Mutating a minibinder against SecB

The target is the protein-export protein SecB from Gammaproteobacteria: MATAQPPAPETPAQQFSIQKIYLRDVSFENPNAPHVYSGTTWEPKMDLGIESSNRKVKEEQYEVVLKVTIEAKIEDKTAYLIEVHQAGIFMARGFDEAGLGPLLGSFCPNILYPYAREAVTSLATNGGFPQLLIEPINFDALYAQSQEQGQAPTTANA

The starting binder is a 65-residue minibinder: QEFSEREQIMAKYNRDFRRLLRAFRALLERIRRRGMTPSDFATYEALERQMEELDAEYLEALRRL

Predicted starting complex, target first:
Amino acid sequence: MATAQPPAPETPAQQFSIQKIYLRDVSFENPNAPHVYSGTTWEPKMDLGIESSNRKVKEEQYEVVLKVTIEAKIEDKTAYLIEVHQAGIFMARGFDEAGLGPLLGSFCPNILYPYAREAVTSLATNGGFPQLLIEPINFDALYAQSQEQGQAPTTANA
Amino acid sequence: QEFSEREQIMAKYNRDFRRLLRAFRALLERIRRRGMTPSDFATYEALERQMEELDAEYLEALRRL
Repeated sequence: MATAQPPAPETPAQQFSIQKIYLRDVSFENPNAPHVYSGTTWEPKMDLGIESSNRKVKEEQYEVVLKVTIEAKIEDKTAYLIEVHQAGIFMARGFDEAGLGPLLGSFCPNILYPYAREAVTSLATNGGFPQLLIEPINFDALYAQSQEQGQAPTTANA
Repeated sequence: QEFSEREQIMAKYNRDFRRLLRAFRALLERIRRRGMTPSDFATYEALERQMEELDAEYLEALRRL
């Protein structure tokens, strides 16, 4: 429940636009084909990974990349591995740091997520697997978690 | 070929999701051409709520199986 809404332009000086949305990278692995199709029950354990990043690409323009990873397992054997890097170029003018952070870290990833969801669903179907339903993601909560840490660990986990 | 109740729920979800995605794409194309207006933001928020409601509806339907 403690989700803040993504910021939006609130003053005439603030401007936001979407310049382009594109798949930056895609991978699909079906490592146990064709034997994976011999099972009788499709009740996979799904491991979903969500990460986002952004970088300034020129004045007031940012690339935001939403990385979605999915591993589906049946009885500890991998059915498929999916990795999608869904990206967009966004123009954001007139935002201070307090506004720009949530804009790039939550609002933009939230815009990209429906596209990433369709990409992963299509890959699973094209792999010969049942339609994929992935859980909703609270990007405001993910952004808040990153702020709680103060700074993102650059290489913290070993 | 028999379709399980689960497969029928997922198929309907996929159709509903793709309908909402087309609406998102149309909105984002307008924003790409003209920038975001307050009306566009209101439309975005409405579509976001519809997506959340869709996800909740289909997760609930799956739980009842």

The binder's two helices lie against SecB's helical stretch from Phe107 to Glu118, a strand around Ile18 and a loop from Gln131 to Pro136. Nothing here is measured in an experiment; all structures and binding outcomes are computational predictions. Each variant is compared with the parent sequence, the best design so far.

Is R32M likely to harm binding? No, it is likely beneficial, and it becomes the parent sequence. In the binder's first helix, Arg32 lay against SecB's Ile18 and Gln19, whereas methionine touches Ile18 and Ile21. An uncharged, flexible side chain probably suits these isoleucines better.

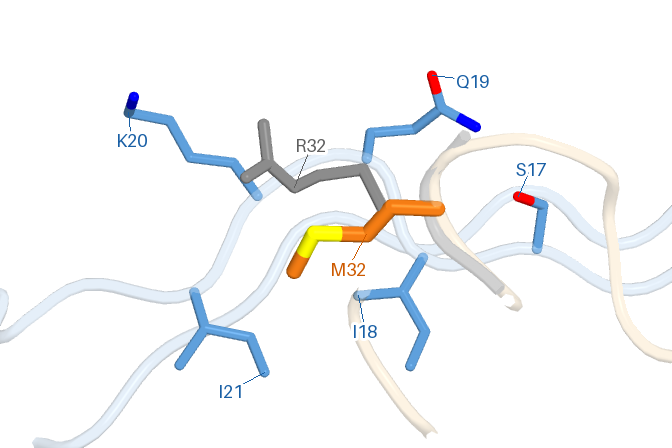
R32M beside SecB's Ile18, Gln19 and Ile21, with the old side chain gray, the new one orange and target residues blue. These views use one predicted model apiece and draw its polar contacts as dashes; some don't hold up in repeat predictions, and the text doesn't count them.

Is the Y13D/F41M variant predicted to hold the target as well as before? No, it holds less well and is dropped. In the first helix, Asp13 turns tyrosine's hydrogen bond with SecB's Arg117 into a salt bridge but loses Leu133. In the second, Met41 keeps SecB's Phe107 but loses Ala8. Either missing ring could be responsible.

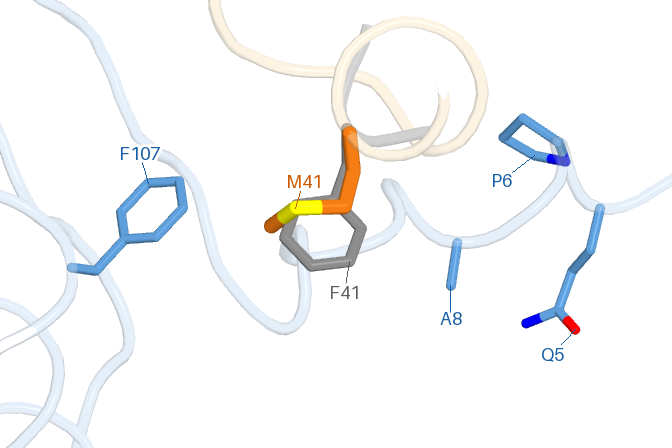
F41M near SecB's Ala8 and Phe107.

Should D55T/A56E be considered a downgrade? No, it is a predicted upgrade and is carried forward. Thr55 gives up aspartate's salt bridge to SecB's Arg117 but stays on Pro136, which the binder's Glu56 and Glu52 now also touch. Nearby Leu59 gains the target's Leu133 and Glu135. Broader packing along this loop seems to outweigh the lost charge pair.

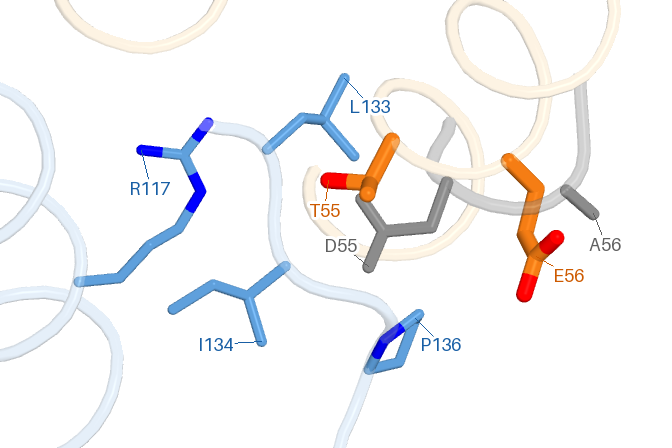
D55T/A56E with SecB's Arg117, Leu133 and Pro136.

Is Y13K/N14S likely to hurt binding? Yes, severely, and it is discarded. The parent's Tyr13 contacts SecB's Arg117 and Leu133, and its Asn14 hydrogen-bonds to Gln131. The variant has no reliable placement on the target. Lysine may be repelled by Arg117, or serine may be too short to reach Gln131.

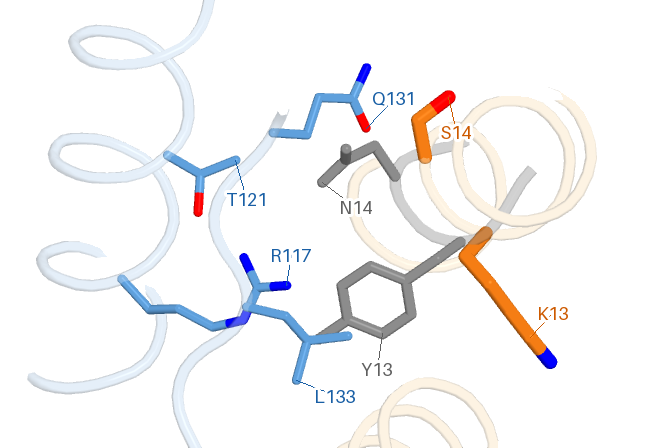
Y13K/N14S laid onto the parent's pose, near SecB's Arg117, Gln131 and Leu133.

Is E45M/E52D expected to keep its hold on SecB? Yes, it holds even better and becomes the parent. In the second helix, Glu45 had no steady partner, while methionine reaches SecB's Gln5. Asp52 touches the target's Pro136 as glutamate did. The added packing may help, but the binder's Arg18 also loses its salt bridge to Glu118, so the contacts explain the gain only partly.

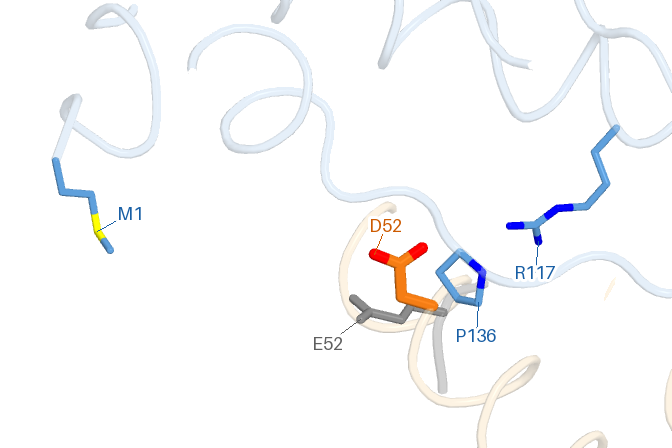
E52D near SecB's Arg117 and Pro136.

Would Y58R/L59P be a step down? Yes, a large predicted one, so the parent stays. The binder's Tyr58 only grazed SecB's Leu133, but Leu59 rested on Leu133 and Glu135. With both replaced, no dependable complex emerges. Proline is the natural suspect because it disrupts helices, although it is not tested alone.

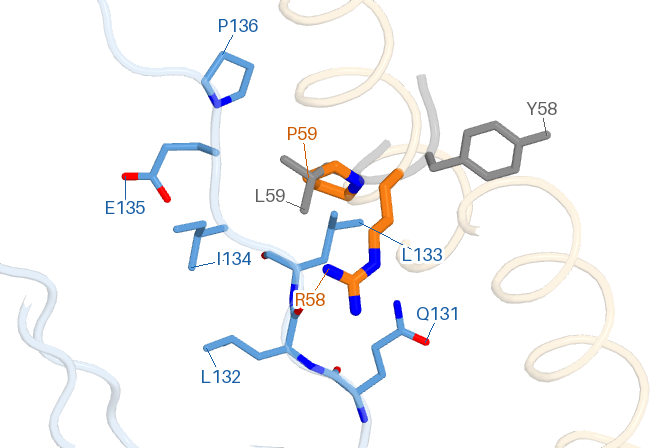
Y58R/L59P laid onto the parent's pose, beside SecB's Leu133 and Glu135.

Is Y44F/T55K likely to be harmful? Yes, very, and it is set aside. Here too the model cannot place the binder with confidence. Phe44 lacks the hydroxyl that bonded to SecB's Asn110. Lys55 puts a long, positive side chain where the parent's threonine now hydrogen-bonds to the target's Arg117 and touches Leu133 and Pro136, so repulsion or crowding is plausible.

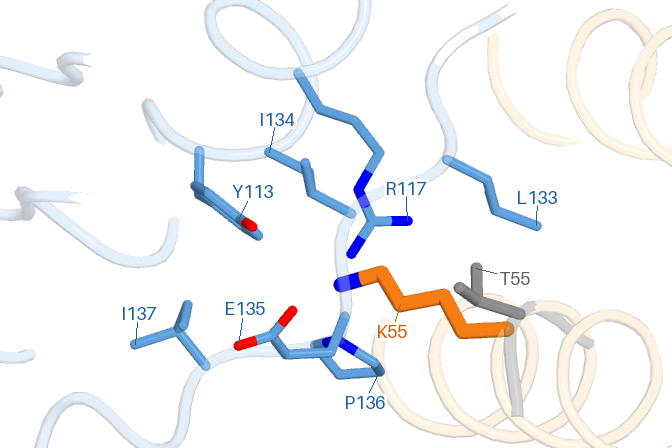
Y44F/T55K laid onto the parent's pose, showing T55K near SecB's Arg117, Leu133 and Pro136.

Does N14D/L28D hold on as well in the model? Yes, about as well, which leaves the parent in place. Asp14 preserves asparagine's hydrogen bond to SecB's Gln131. Further along the first helix, Asp28 loses leucine's contact with the target's Ile111 but keeps Ile18 and adds a hydrogen bond to Tyr115. That bond may offset the cost of a charge on a greasy surface.

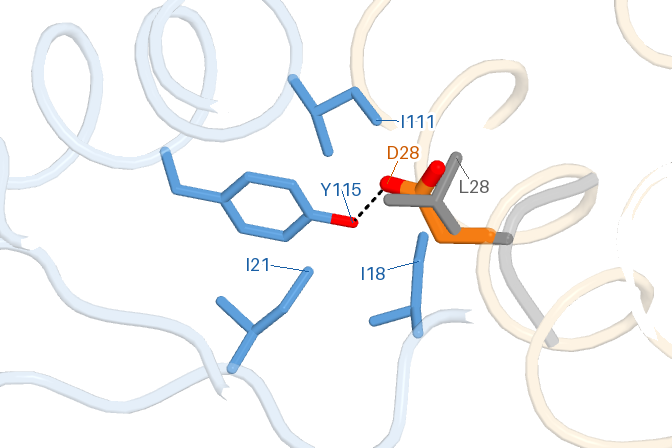
L28D among SecB's Ile18, Ile111 and Tyr115.

Does Y44V/E48L count as a downgrade? No, it is a predicted upgrade and becomes the parent. Both second-helix positions give up hydrogen bonds to SecB's Asn110. Val44 still touches the target's Phe107 and Ile111, and Leu48 lies across Asn110, Ile111 and Pro114. This largely nonpolar face appears to reward hydrophobic coverage more than those bonds.

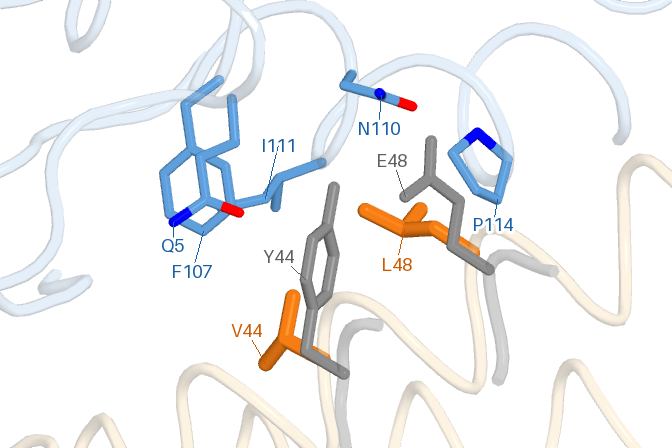
Y44V/E48L against SecB's Phe107, Asn110, Ile111 and Pro114.

Is L21Y/F24V likely to weaken binding? Yes, and it is not kept. In the first helix, Tyr21 adds SecB's Tyr115 to leucine's contacts with Pro114 and Glu118. Val24, however, loses phenylalanine's packing on the target's Ile111, Pro114 and Tyr115. Valine is probably too small to cover that patch, though the tyrosine may share the blame.

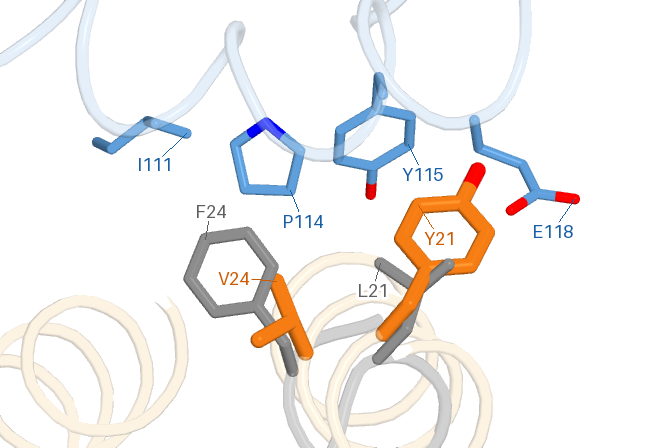
L21Y/F24V facing SecB's Ile111, Pro114, Tyr115 and Glu118.

Is R25E/L62K predicted to grip as well as before? Yes, about equally, so the parent is unchanged. Glu25 rests on SecB's Tyr115 as arginine did, and in this parent Arg25 has no salt bridge to lose. Near the binder's end, Lys62 gives up only a glancing contact with the target's Leu133.

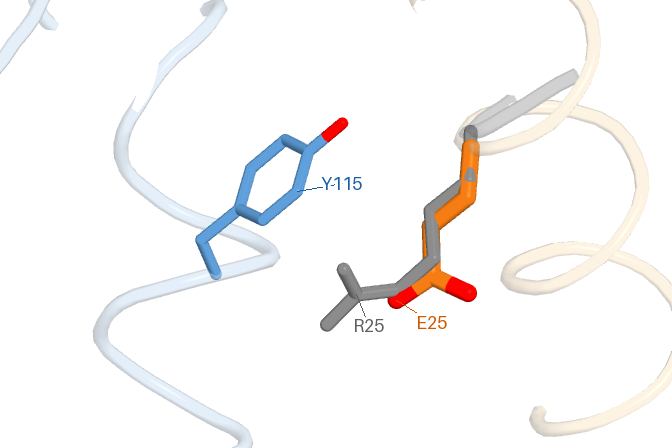
R25E beside SecB's Tyr115.

Should we regard M32Y/F41M as a downgrade? Yes, it is predicted to bind less well and is dropped. Tyr32 keeps only SecB's Gln19, losing methionine's contacts with Ile18 and Lys20. Met41 keeps the target's Phe107 but lets go of Ala8, Pro9 and Phe16. Both positions cover less surface, and either could explain the decline.

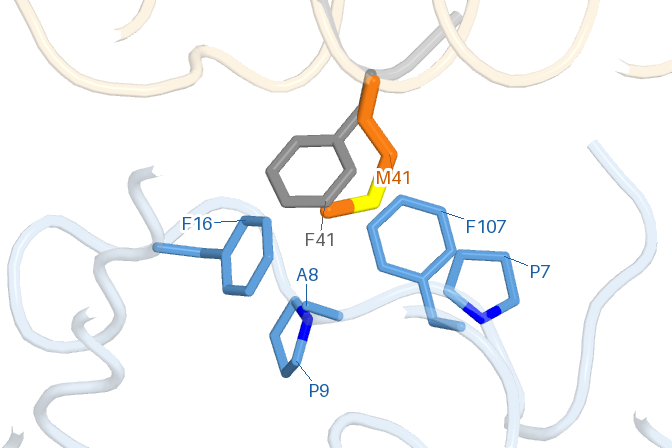
F41M near SecB's Ala8, Pro9, Phe16 and Phe107.

Is L21N/F41Y likely to harm binding? No, it is likely beneficial and is carried forward. Asn21 gives up leucine's packing on SecB's Pro114 and just brushes Glu118, while the binder's Arg25 regains a salt bridge to Glu118. Tyr41 stays on the target's Phe107 and trades Ala8, Pro9 and Phe16 for Pro7. The binder's Ile31 also recovers a backbone hydrogen bond to SecB's Ser17. These restored polar contacts may account for the gain.

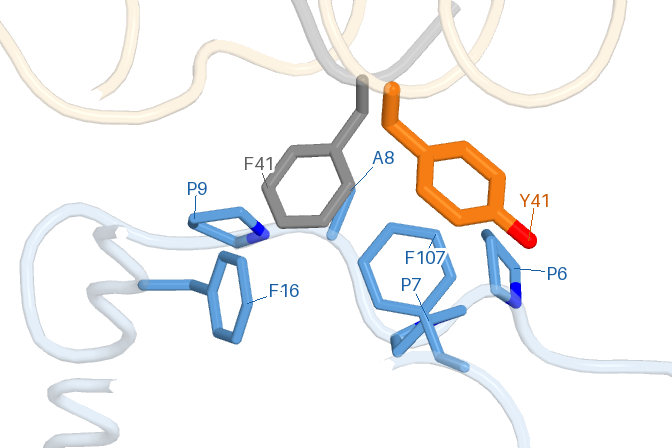
F41Y near SecB's Pro7, Phe16 and Phe107.

Is M10I/R25I expected to hold on as firmly? No, far less firmly, and it is discarded. In the first helix, Ile10 loses methionine's packing on SecB's Gln131 and Leu133. Ile25 keeps the target's Tyr115 but cannot form a salt bridge with Glu118. The binder's Ile31 and Met36 also lose their backbone hydrogen bonds to SecB's Ser17 and Phe16, suggesting a loosening well beyond the mutated sites.

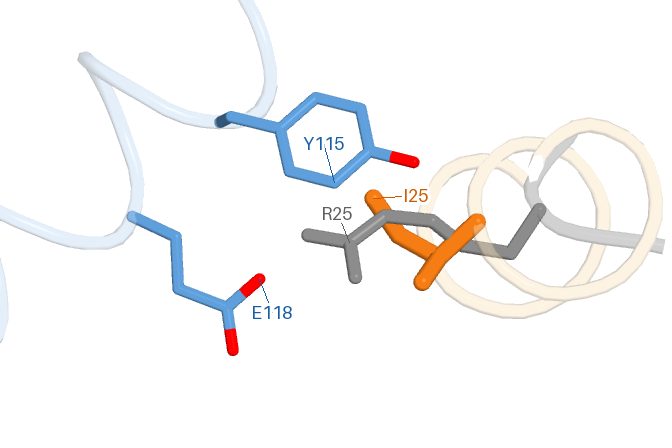
R25I with SecB's Tyr115 and Glu118.

Is R25Y/D52E a step backward? Yes, the model expects weaker binding, so the parent stays. Tyr25 touches SecB's Tyr115 but forfeits the salt bridge to Glu118, and the same backbone bonds to the target's strand disappear. Glu52 touches SecB's Pro136 just as aspartate did. Losing arginine may matter now that it pairs with Glu118, though reversing E52D could also contribute.

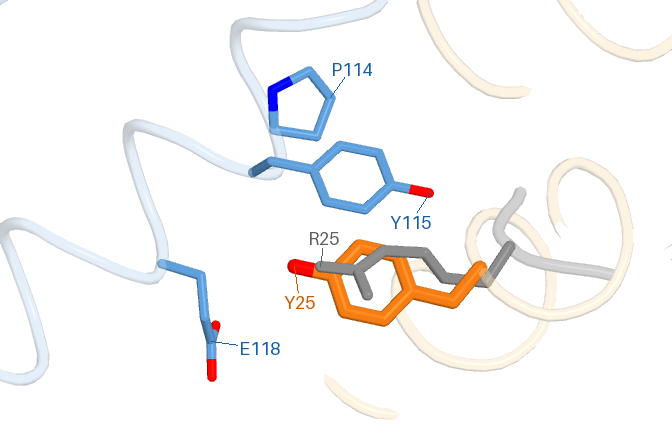
R25Y with SecB's Pro114, Tyr115 and Glu118.

Is L28F/G35Q likely to be harmful? Yes, and it is not kept. Phe28 retains SecB's Ile18 but exchanges Tyr115 for Ile111, which the binder's Phe24 loses. In the binder's loop, Gly35 skimmed the target's Phe16 and Ser17, whereas glutamine touches Gln15. The binder's Ile31 loses its hold on Ser17 and Ile18, so added bulk may shift the fit along the strand.

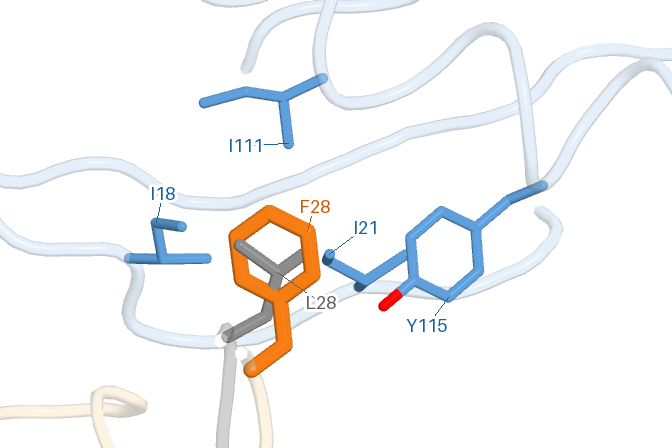
L28F among SecB's Ile18, Ile111 and Tyr115.

The best design overall combines R32M, D55T/A56E, E45M/E52D, Y44V/E48L and L21N/F41Y, and is confidently modelled and predicted to be far better than the start: QEFSEREQIMAKYNRDFRRLNRAFRALLERIMRRGMTPSDYATVMALLRQMDELTEEYLEALRRL

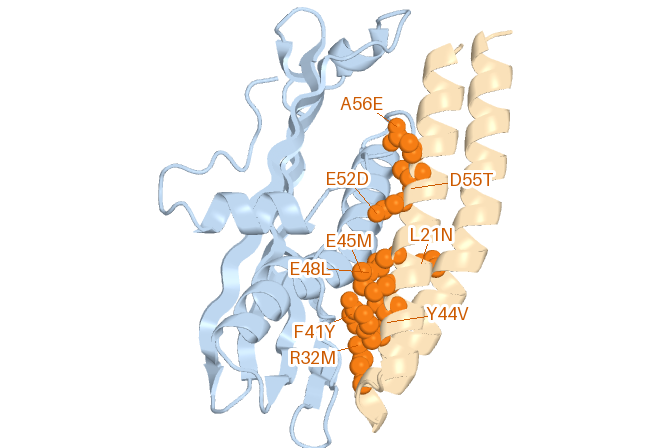
The final complex, with SecB pale blue, the binder pale orange and side chains that differ from the start as orange spheres.

The predictions favor hydrophobic coverage of SecB's helical face: the binder's Phe24 over Ile111, Pro114 and Tyr115, Leu48 over Asn110 and Pro114, and an aromatic residue at 41 with Val44 and Met45 around Phe107. At the target's strand, they favor methionine at binder position 32, the only mutation tested alone, with Ile31 and Met36 making backbone hydrogen bonds. SecB's Gln131 to Pro136 loop is covered by the binder's Met10, Tyr13, Asp52, Thr55 and Leu59. Useful polar contacts appear to be a hydrogen-bonding side chain at binder position 14 for Gln131 and, in the final setting, Arg25 for Glu118.

With the caution that these mutations all come in pairs, the predictions argue against lysine at binder positions 13 or 55 near SecB's Arg117, proline at 59, isoleucine at 10, loss of the rings at 13, 24 or 41, and added bulk at 28, 32 or 35.